# Mutations in a minibinder against a putative NAD(P)H nitroreductase

The target was a putative NAD(P)H nitroreductase from Gammaproteobacteria.

Target sequence: MNTVIELLQKRASSPKLDAPAPTDEEVEQILRCGLRAPDHGRLKPWRFHIVQGAQLAELGHLFADIAKERGESDAKVEKSRNMPLRAPLMIVATCHPYENSKIPVTEQILAVGAAIQNMQVAISSLGYSSIWRTGECAYEEKVKRAFDVPEQGEIVGFLYIGTPTITNHAPEVELDGYVKQWIKP

Starting binder: SEFKFDTPEKVVKNIKIDLDRIAKRLERVKKSKSGKPTKLTQSWINGSVASIRYNLKRLEELLQ

Computed backbone of the complex, before any changes:
């Protein structure tokens, strides 16, 4: 079986990510892979922020402040504070849509999603793991502003990256129920 | 919270890592054709500087 096919079928997200993170050079390679994603109209609607080092803690403070402002429990506030610290590296992928383009915004968001998936494959090929998350923070205006996302834009994902501390096995894929031949009615 | 378990030694180690990152970037700039950082190189340096600034404050707090 082809090495790329094996990687795509066996890659699994890891919720437990530790040091080391990819090196700065490896992060640039990962991003170059992401920028090769299919992009209808070649609009390049994606923007990426690298969050590393002490900035992970700063982002945690922002998430905690937002949880506190919303009246969340002390436990939820502290969980939010610690959320970015679960991995030694985060890449935040956002969509800056071109609304006056004939290309629908949905397809522009899909291009950013394709970029994230390309990056997850590259991360795995380098011996690291990742998990793509969103959650309530992805939709918070304060968080969107912190990542320079315009009002009509979206945070498509928080990509957590590091060395896996546990090995997840990809679940066996079942095609039945999701795939069938098209037969003209 | 994981923040509660920072030690001065860990914070200093992280400052050193960020200083080394800046030094590597400055060497690349020195060797580049223009001798000037690209926007991306400047962004990497800015991130490391911001992290050092945070960690210096954190160190002061831990030493009180």
């Amino acid at each position: 079986m082809n090495t790329v096919i094996e990687l795509l079928q066996k890659r699994a997200s890891s919720p437990k990510l530790d040091a080391p993170a990819p090196t700065d050079e490896e992060v640039e390679q990962i991003l170059r892979c992401g920028l090769r994603a299919p992009d209808h109209g070649r609009l390049k609607p994606w923007r990426f922020h690298i969050v590393q080092g002490a900035q992970l803690a700063e982002l945690g403070h922002l998430f905690a402040d937002i949880a506190k402002e919303r009246g969340e429990s002390d436990a939820k506030v502290e969980k939010s504070r610690n959320m970015p610290l679960r991995a030694p590296l985060m890449i935040v992928a956002t969509c800056h849509p071109y609304e006056n383009s004939k290309i629908p915004v949905t397809e522009q968001i899909l291009a950013v999603g394709a970029a994230i998936q390309n990056m997850q494959v590259a991360i795995s090929s380098l011996g690291y793991s990742s998990i793509w998350r969103t959650g309530e923070c992805a939709y918070e205006e304060k968080v969107k502003r912190a990542f320079d996302v315009p009002e009509q834009g979206e945070i498509v994902g928080f990509l957590y990256i590091g060395t896996p501390t546990i090995t997840n096995h990809a679940p066996e894929v079942e095609l039945d129920g999701y795939v069938k031949q098209w037969i003209k009615p | 919270s994981e923040f509660k378990f920072d030690t001065p030694e860990k914070v200093v180690k992280n400052i050193k890592i960020d200083l080394d990152r800046i030094a590597k970037r400055l060497e690349r700039v020195k060797k580049s054709k223009s001798g000037k950082p690209t926007k991306l190189t400047q962004s990497w340096i800015n991130g490391s500087v911001a992290s050092i600034r945070y960690n210096l404050k954190r160190l002061e707090e831990l030493l009180q």

The structures and binding effects described here, however plausible, were computed and not measured.

## p.Ala50Thr

Once p.Ala50Thr was in the sequence, predicted affinity fell below that of the starting binder, which remained the incumbent (the best design so far). Binder Ala50, in helix 2, had only grazed target Gln55. The mutant could not be placed confidently; threonine's β-branched side chain may have suited the helix poorly.

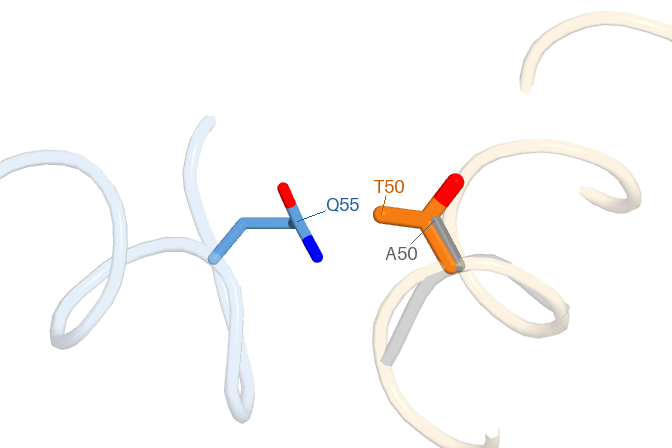
p.Ala50Thr overlaid on the incumbent's pose near target Gln55, with the old side chain gray, the new one orange and target residues blue. Each close-up shows one of several predicted models, with close polar atoms joined by dashes; some don't hold up in repeat predictions, and the text doesn't count them.

## p.Phe3Tyr, p.Gly47Asp and p.Ser51Ala

The complex bearing these three mutations was predicted to be looser than the incumbent's. Binder loop residue Phe3 had packed against target Arg81 and Leu85; in helix 2, Ser51 had met target Ala54, while Gly47 lacked a steady partner. No reliable pose emerged, and no mutation could be blamed individually.

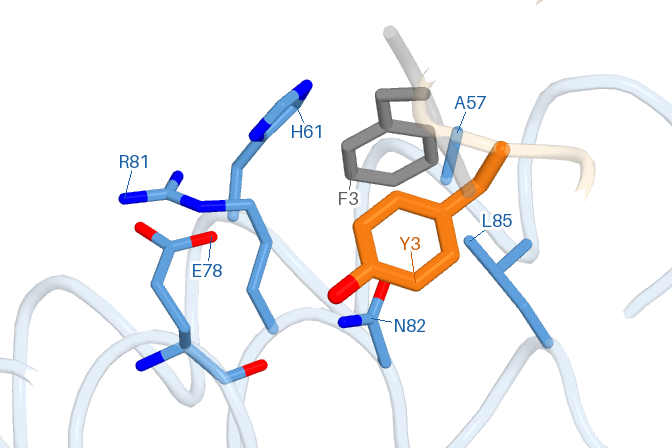
p.Phe3Tyr overlaid on the incumbent's pose, with target residues including Arg81 and Leu85.

## p.Arg21Tyr

p.Arg21Tyr appeared detrimental to modelled binding. Binder Arg21, in helix 1, had formed a salt bridge with target Asp24. The mutant's placement was uncertain, but a neutral tyrosine cannot supply that charge pairing, which may explain the loss.

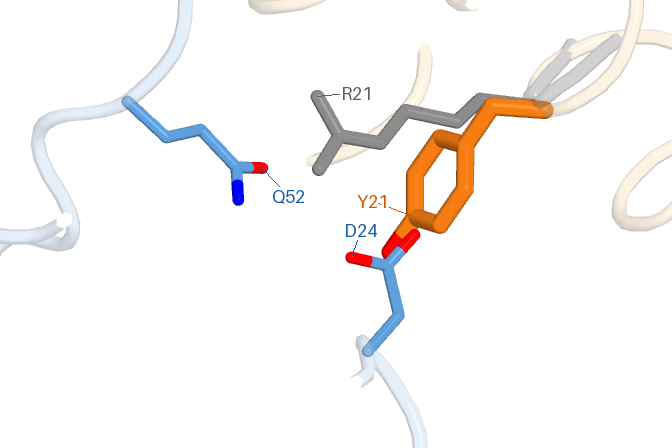
p.Arg21Tyr overlaid on the incumbent's pose, with target Asp24 and Gln52.

## p.Asn55Leu

With p.Asn55Leu in place, predicted affinity was far higher, and this design became the incumbent. In binder helix 2, Asn55 had brushed target Ala54, whereas Leu55 packed against it. In the binder's loop, Phe5 gained contact with the same alanine, and Phe3 with target Ala19 and Ala87. Leucine probably covered the alanine's methyl group better than a polar amide could.

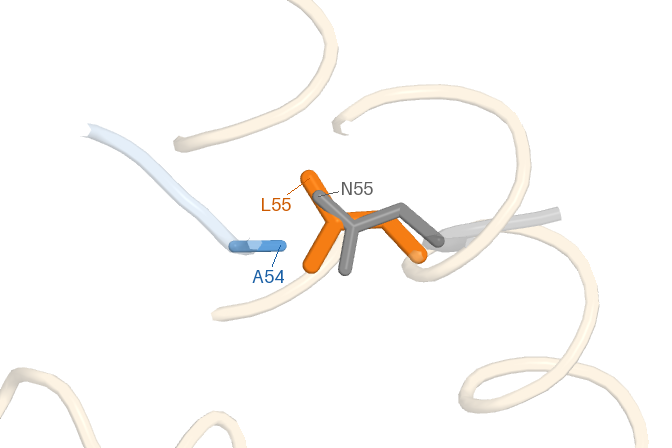
p.Asn55Leu beside target Ala54.

## p.Arg25Tyr

The modelled complex bearing p.Arg25Tyr was likely looser, so the incumbent stood. This helix 1 position exchanged a salt bridge with target Glu28 for a hydrogen bond and packing with target Asp24. Binder Lys24 gained a salt bridge to that aspartate, but binder Arg21 and Ser51 lost packing against target Gln52 and Ala54, respectively. In this background, the gains apparently did not cover the losses.

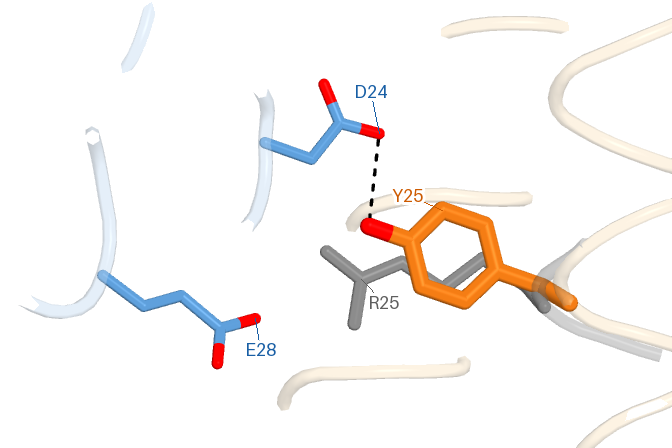
p.Arg25Tyr with target Asp24 and Glu28.

## p.Phe3Leu, p.Lys4Glu and p.Tyr54Lys

Together, these mutations appeared severely detrimental to predicted binding. Binder Phe3 had rested on target Asp18, Ala19, Leu85, Ala87 and Pro88, while its neighbour Lys4 made little contact. Binder Tyr54, in helix 2, had covered target Ala54, Ala57, Glu58 and His61, hydrogen-bonding to the histidine. Removing two well-packed rings plausibly explained why no dependable pose remained.

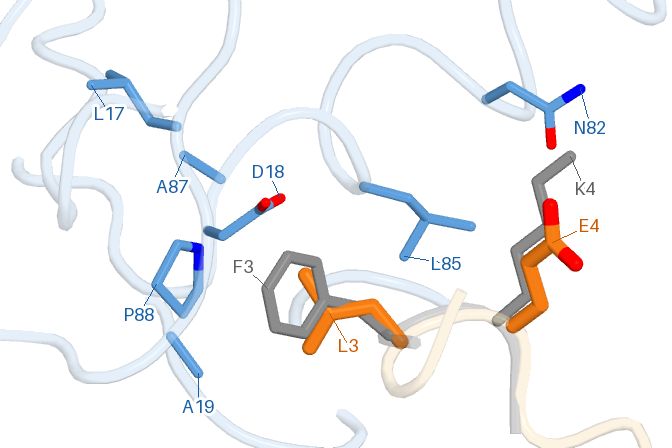
p.Phe3Leu and p.Lys4Glu, with target residues including Ala19, Asn82, Leu85 and Pro88.

## p.Ser1Asn, p.Phe3Tyr and p.Leu40Tyr

Once these three mutations were present, computed affinity rose, and all were carried forward. Binder Asn1 packed against target Leu85 and hydrogen-bonded to its backbone, where serine had hardly reached. The binder's ring at position 3 now met target Gly53, Leu56 and Pro88. In helix 2, Tyr40 replaced an unengaged leucine, adding packing and a hydrogen bond with target Glu28. Binder Trp44 lost its own bond to that glutamate and its packing against target Val27. The new polar groups may have helped, but their contributions were not separated.

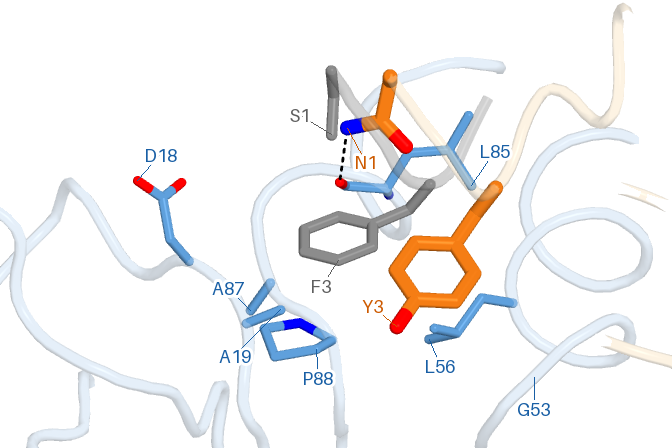
p.Phe3Tyr and p.Ser1Asn, with target residues including Gly53, Leu56, Leu85 and Pro88.

## p.Arg21Phe, p.Arg28Ala and p.Ala50Ser

The complex carrying this set was predicted to be much looser than the incumbent's. Binder Arg21 and Arg28, both in helix 1, had paired with target Asp24 and Glu28, respectively, whereas binder Ala50 was peripheral. The pose was unresolved, and removing two positive charges opposite an acidic patch seemed the likeliest cause.

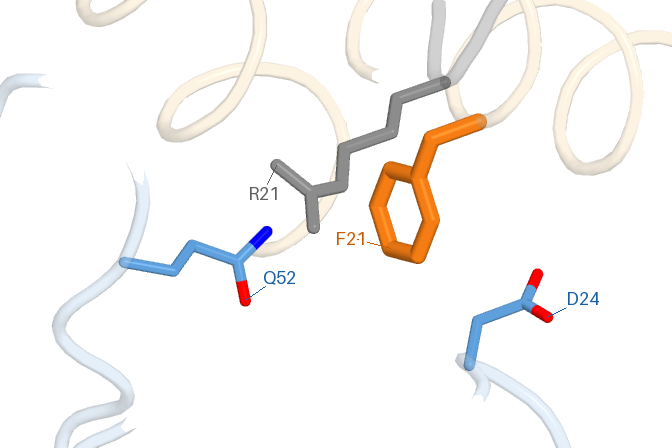
p.Arg21Phe with target Asp24 and Gln52.

## p.Lys4Asn

p.Lys4Asn appeared inconsequential for predicted binding and was not retained. In the binder's loop, Lys4 had skimmed target Asn82 and Leu85, and asparagine skimmed only the leucine. Neither side chain seemed engaged enough to matter.

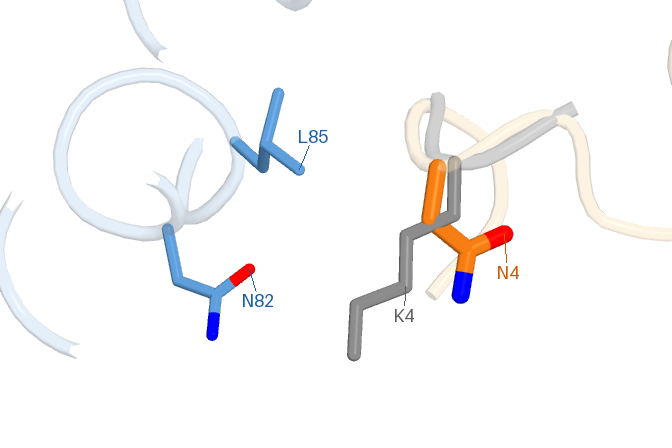
p.Lys4Asn near target Asn82 and Leu85.

## p.Trp44Leu and p.Tyr54Ile

With both mutations in helix 2, expected affinity was lower than the incumbent's. Binder Leu44 scarcely reached target Asp24 and Ile50, against which tryptophan had packed. Binder Ile54 kept contact with target Ala54 and Glu58 but lost Ala57 and His61, including the hydrogen bond. Target Asp24 also switched its salt bridge from binder Arg21 to Arg25. The smaller side chains probably covered too little surface.

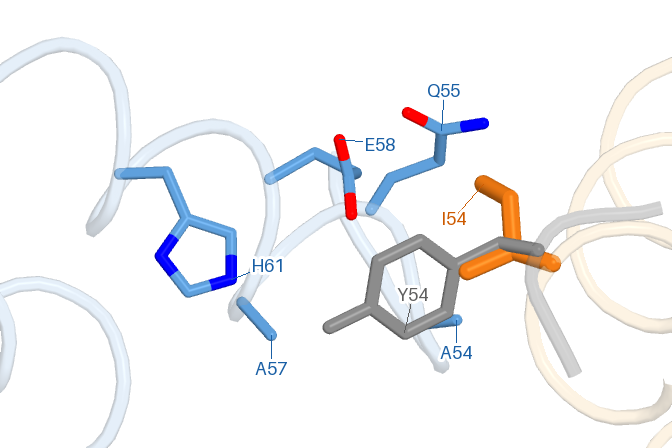
p.Tyr54Ile with target Ala54, Gln55, Ala57, Glu58 and His61.

## p.Ser51Tyr

The modelled complex bearing p.Ser51Tyr was far looser than the incumbent's. Binder Ser51 had lightly touched target Ala54 and Gln55. No convincing pose was found with tyrosine, suggesting that light contact did not mean room for a bulky ring.

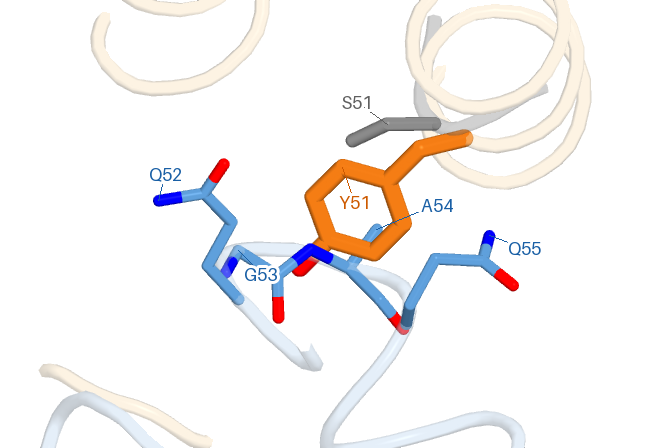
p.Ser51Tyr overlaid on the incumbent's pose, with target Gln52, Gly53, Ala54 and Gln55.

## p.Arg25Glu, p.Arg28Lys and p.Ser51Val

This combination appeared highly detrimental to computed binding and was discarded. Binder Arg25 and Arg28 had both formed salt bridges with target Glu28. Lysine preserved one charge, but glutamate reversed the other and may have been repelled; valine may also have crowded target Ala54. Without a trustworthy pose, these explanations remained tentative.

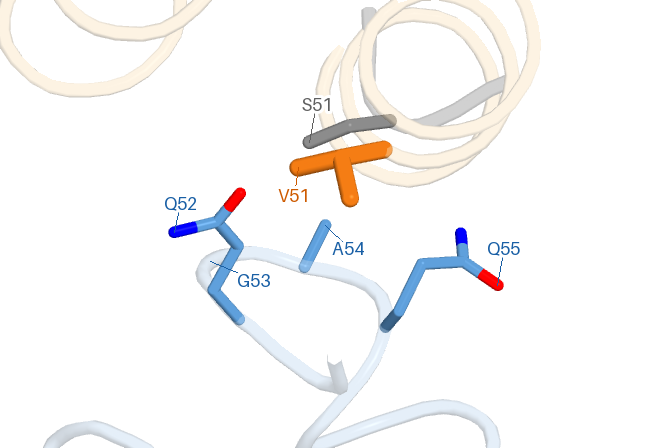
p.Ser51Val overlaid on the incumbent's pose, with target Gln52, Gly53, Ala54 and Gln55.

## p.Asn14His and p.Trp44Arg

Once this pair was introduced, predicted affinity was higher, giving a new incumbent. Binder Arg44 kept tryptophan's packing against target Ile50 and added a salt bridge to target Asp24 and a hydrogen bond to Gln52. The backbone of binder Gly47 gained a hydrogen bond to target Gln55, although binder Tyr40 lost its bond to target Glu28. Position 14, in helix 1, had no stable contact before or after. Arginine, with its aliphatic stem and charged tip, was thus the likelier contributor, though it was not tested alone.

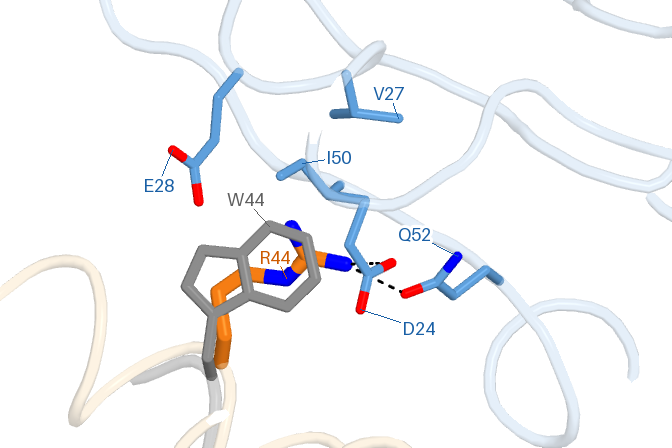
p.Trp44Arg with target Asp24, Val27, Glu28, Ile50 and Gln52.

## p.Phe5Ser, p.Arg44Tyr and p.Tyr54Trp

The complex with these mutations was computed to be much looser than the incumbent's. Serine removed the binder ring that had lain against target Gly53, Ala54 and Ala57. Tyrosine removed the charge facing target Asp24, and tryptophan replaced the binder's hydrogen-bond partner for target His61. Any of these could have mattered, and the mutant could not be positioned reliably.

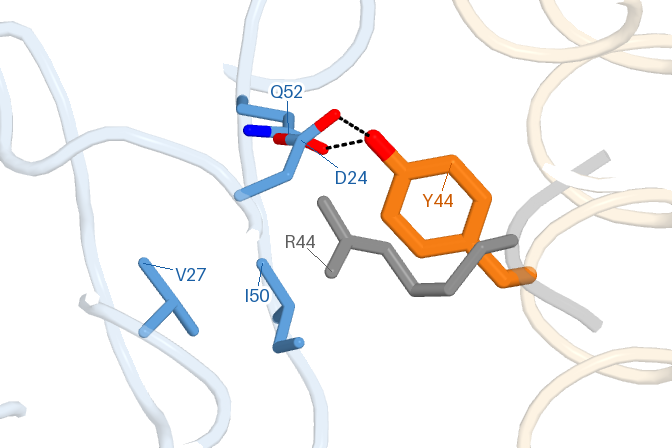
p.Arg44Tyr with target Asp24, Val27, Ile50 and Gln52.

## p.Arg25Tyr

p.Arg25Tyr appeared beneficial to predicted binding in this background and was kept. Binder Arg25 had bridged target Asp24 and Glu28; tyrosine hydrogen-bonded to the glutamate, while binder Lys24 gained packing and a salt bridge with the aspartate. When the same mutation had lost earlier, the tyrosine had engaged target Asp24 instead. Binder Arg44, acquired in between, may have made the charge at position 25 dispensable, although other positions had also changed.

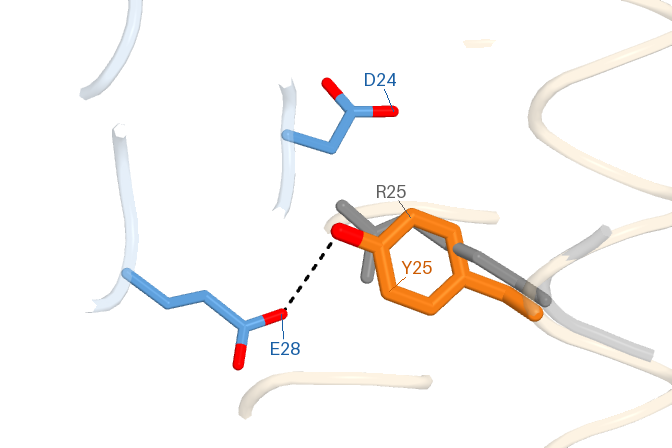
p.Arg25Tyr with target Asp24 and Glu28.

## p.Tyr25Arg, p.Arg28Tyr and p.Arg44His

With these three mutations, predicted affinity fell far below the incumbent's. Binder Arg25 paired with target Asp24 and Glu25, and binder Tyr28 hydrogen-bonded to target Glu25, so neither position held target Glu28 any longer. Binder His44 hydrogen-bonded to target Asp24 but lacked arginine's salt bridge and its contacts with target Ile50 and Gln52. Binder Lys24 also lost its salt bridge. The new contacts apparently could not replace this network.

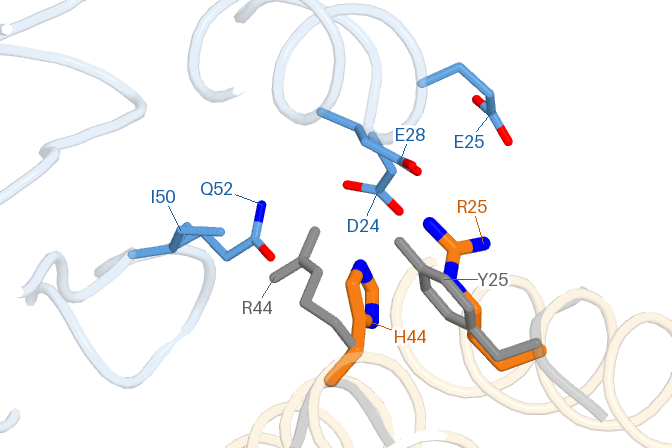
p.Arg44His and p.Tyr25Arg with target Asp24, Glu25, Glu28, Ile50 and Gln52.

## Retained mutations and the target's preferences

The best design carried p.Ser1Asn, p.Phe3Tyr, p.Asn14His, p.Arg25Tyr, p.Leu40Tyr, p.Trp44Arg and p.Asn55Leu. It had a confidently modelled interface and was predicted to bind far better than the starting binder.

Final sequence: NEYKFDTPEKVVKHIKIDLDRIAKYLERVKKSKSGKPTKYTQSRINGSVASIRYLLKRLEELLQ

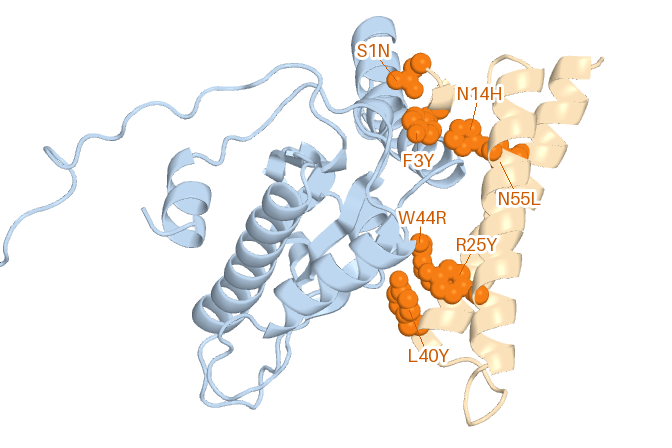
The final complex, with the target pale blue, the binder pale orange and side chains differing from the start as orange spheres.

The predictions favored hydrophobic cover around target Ala54, supplied by binder Phe5, Tyr54 and Leu55. The leucine alone gave the largest gain, and the tyrosine also hydrogen-bonded to target His61. Around target Leu85 and Pro88, the favored designs placed an aromatic ring at binder position 3, later joined by a backbone-bonding Asn1.

Opposite acidic target Asp24, Glu25 and Glu28, the predictions favored long, positive side chains: binder Arg21, Lys24, Arg28 and Arg44. Binder Tyr25 and Tyr40 also met target Glu28, though the benefit of Tyr25 depended on the surrounding sequence.

The predictions disfavored tyrosine at binder positions 21 and 51, and threonine at 50. On evidence from combined mutations only, they also argued against removing the rings at 3 and 5, replacing Tyr54, neutralizing positions 28 or 44, or placing an acid at 25.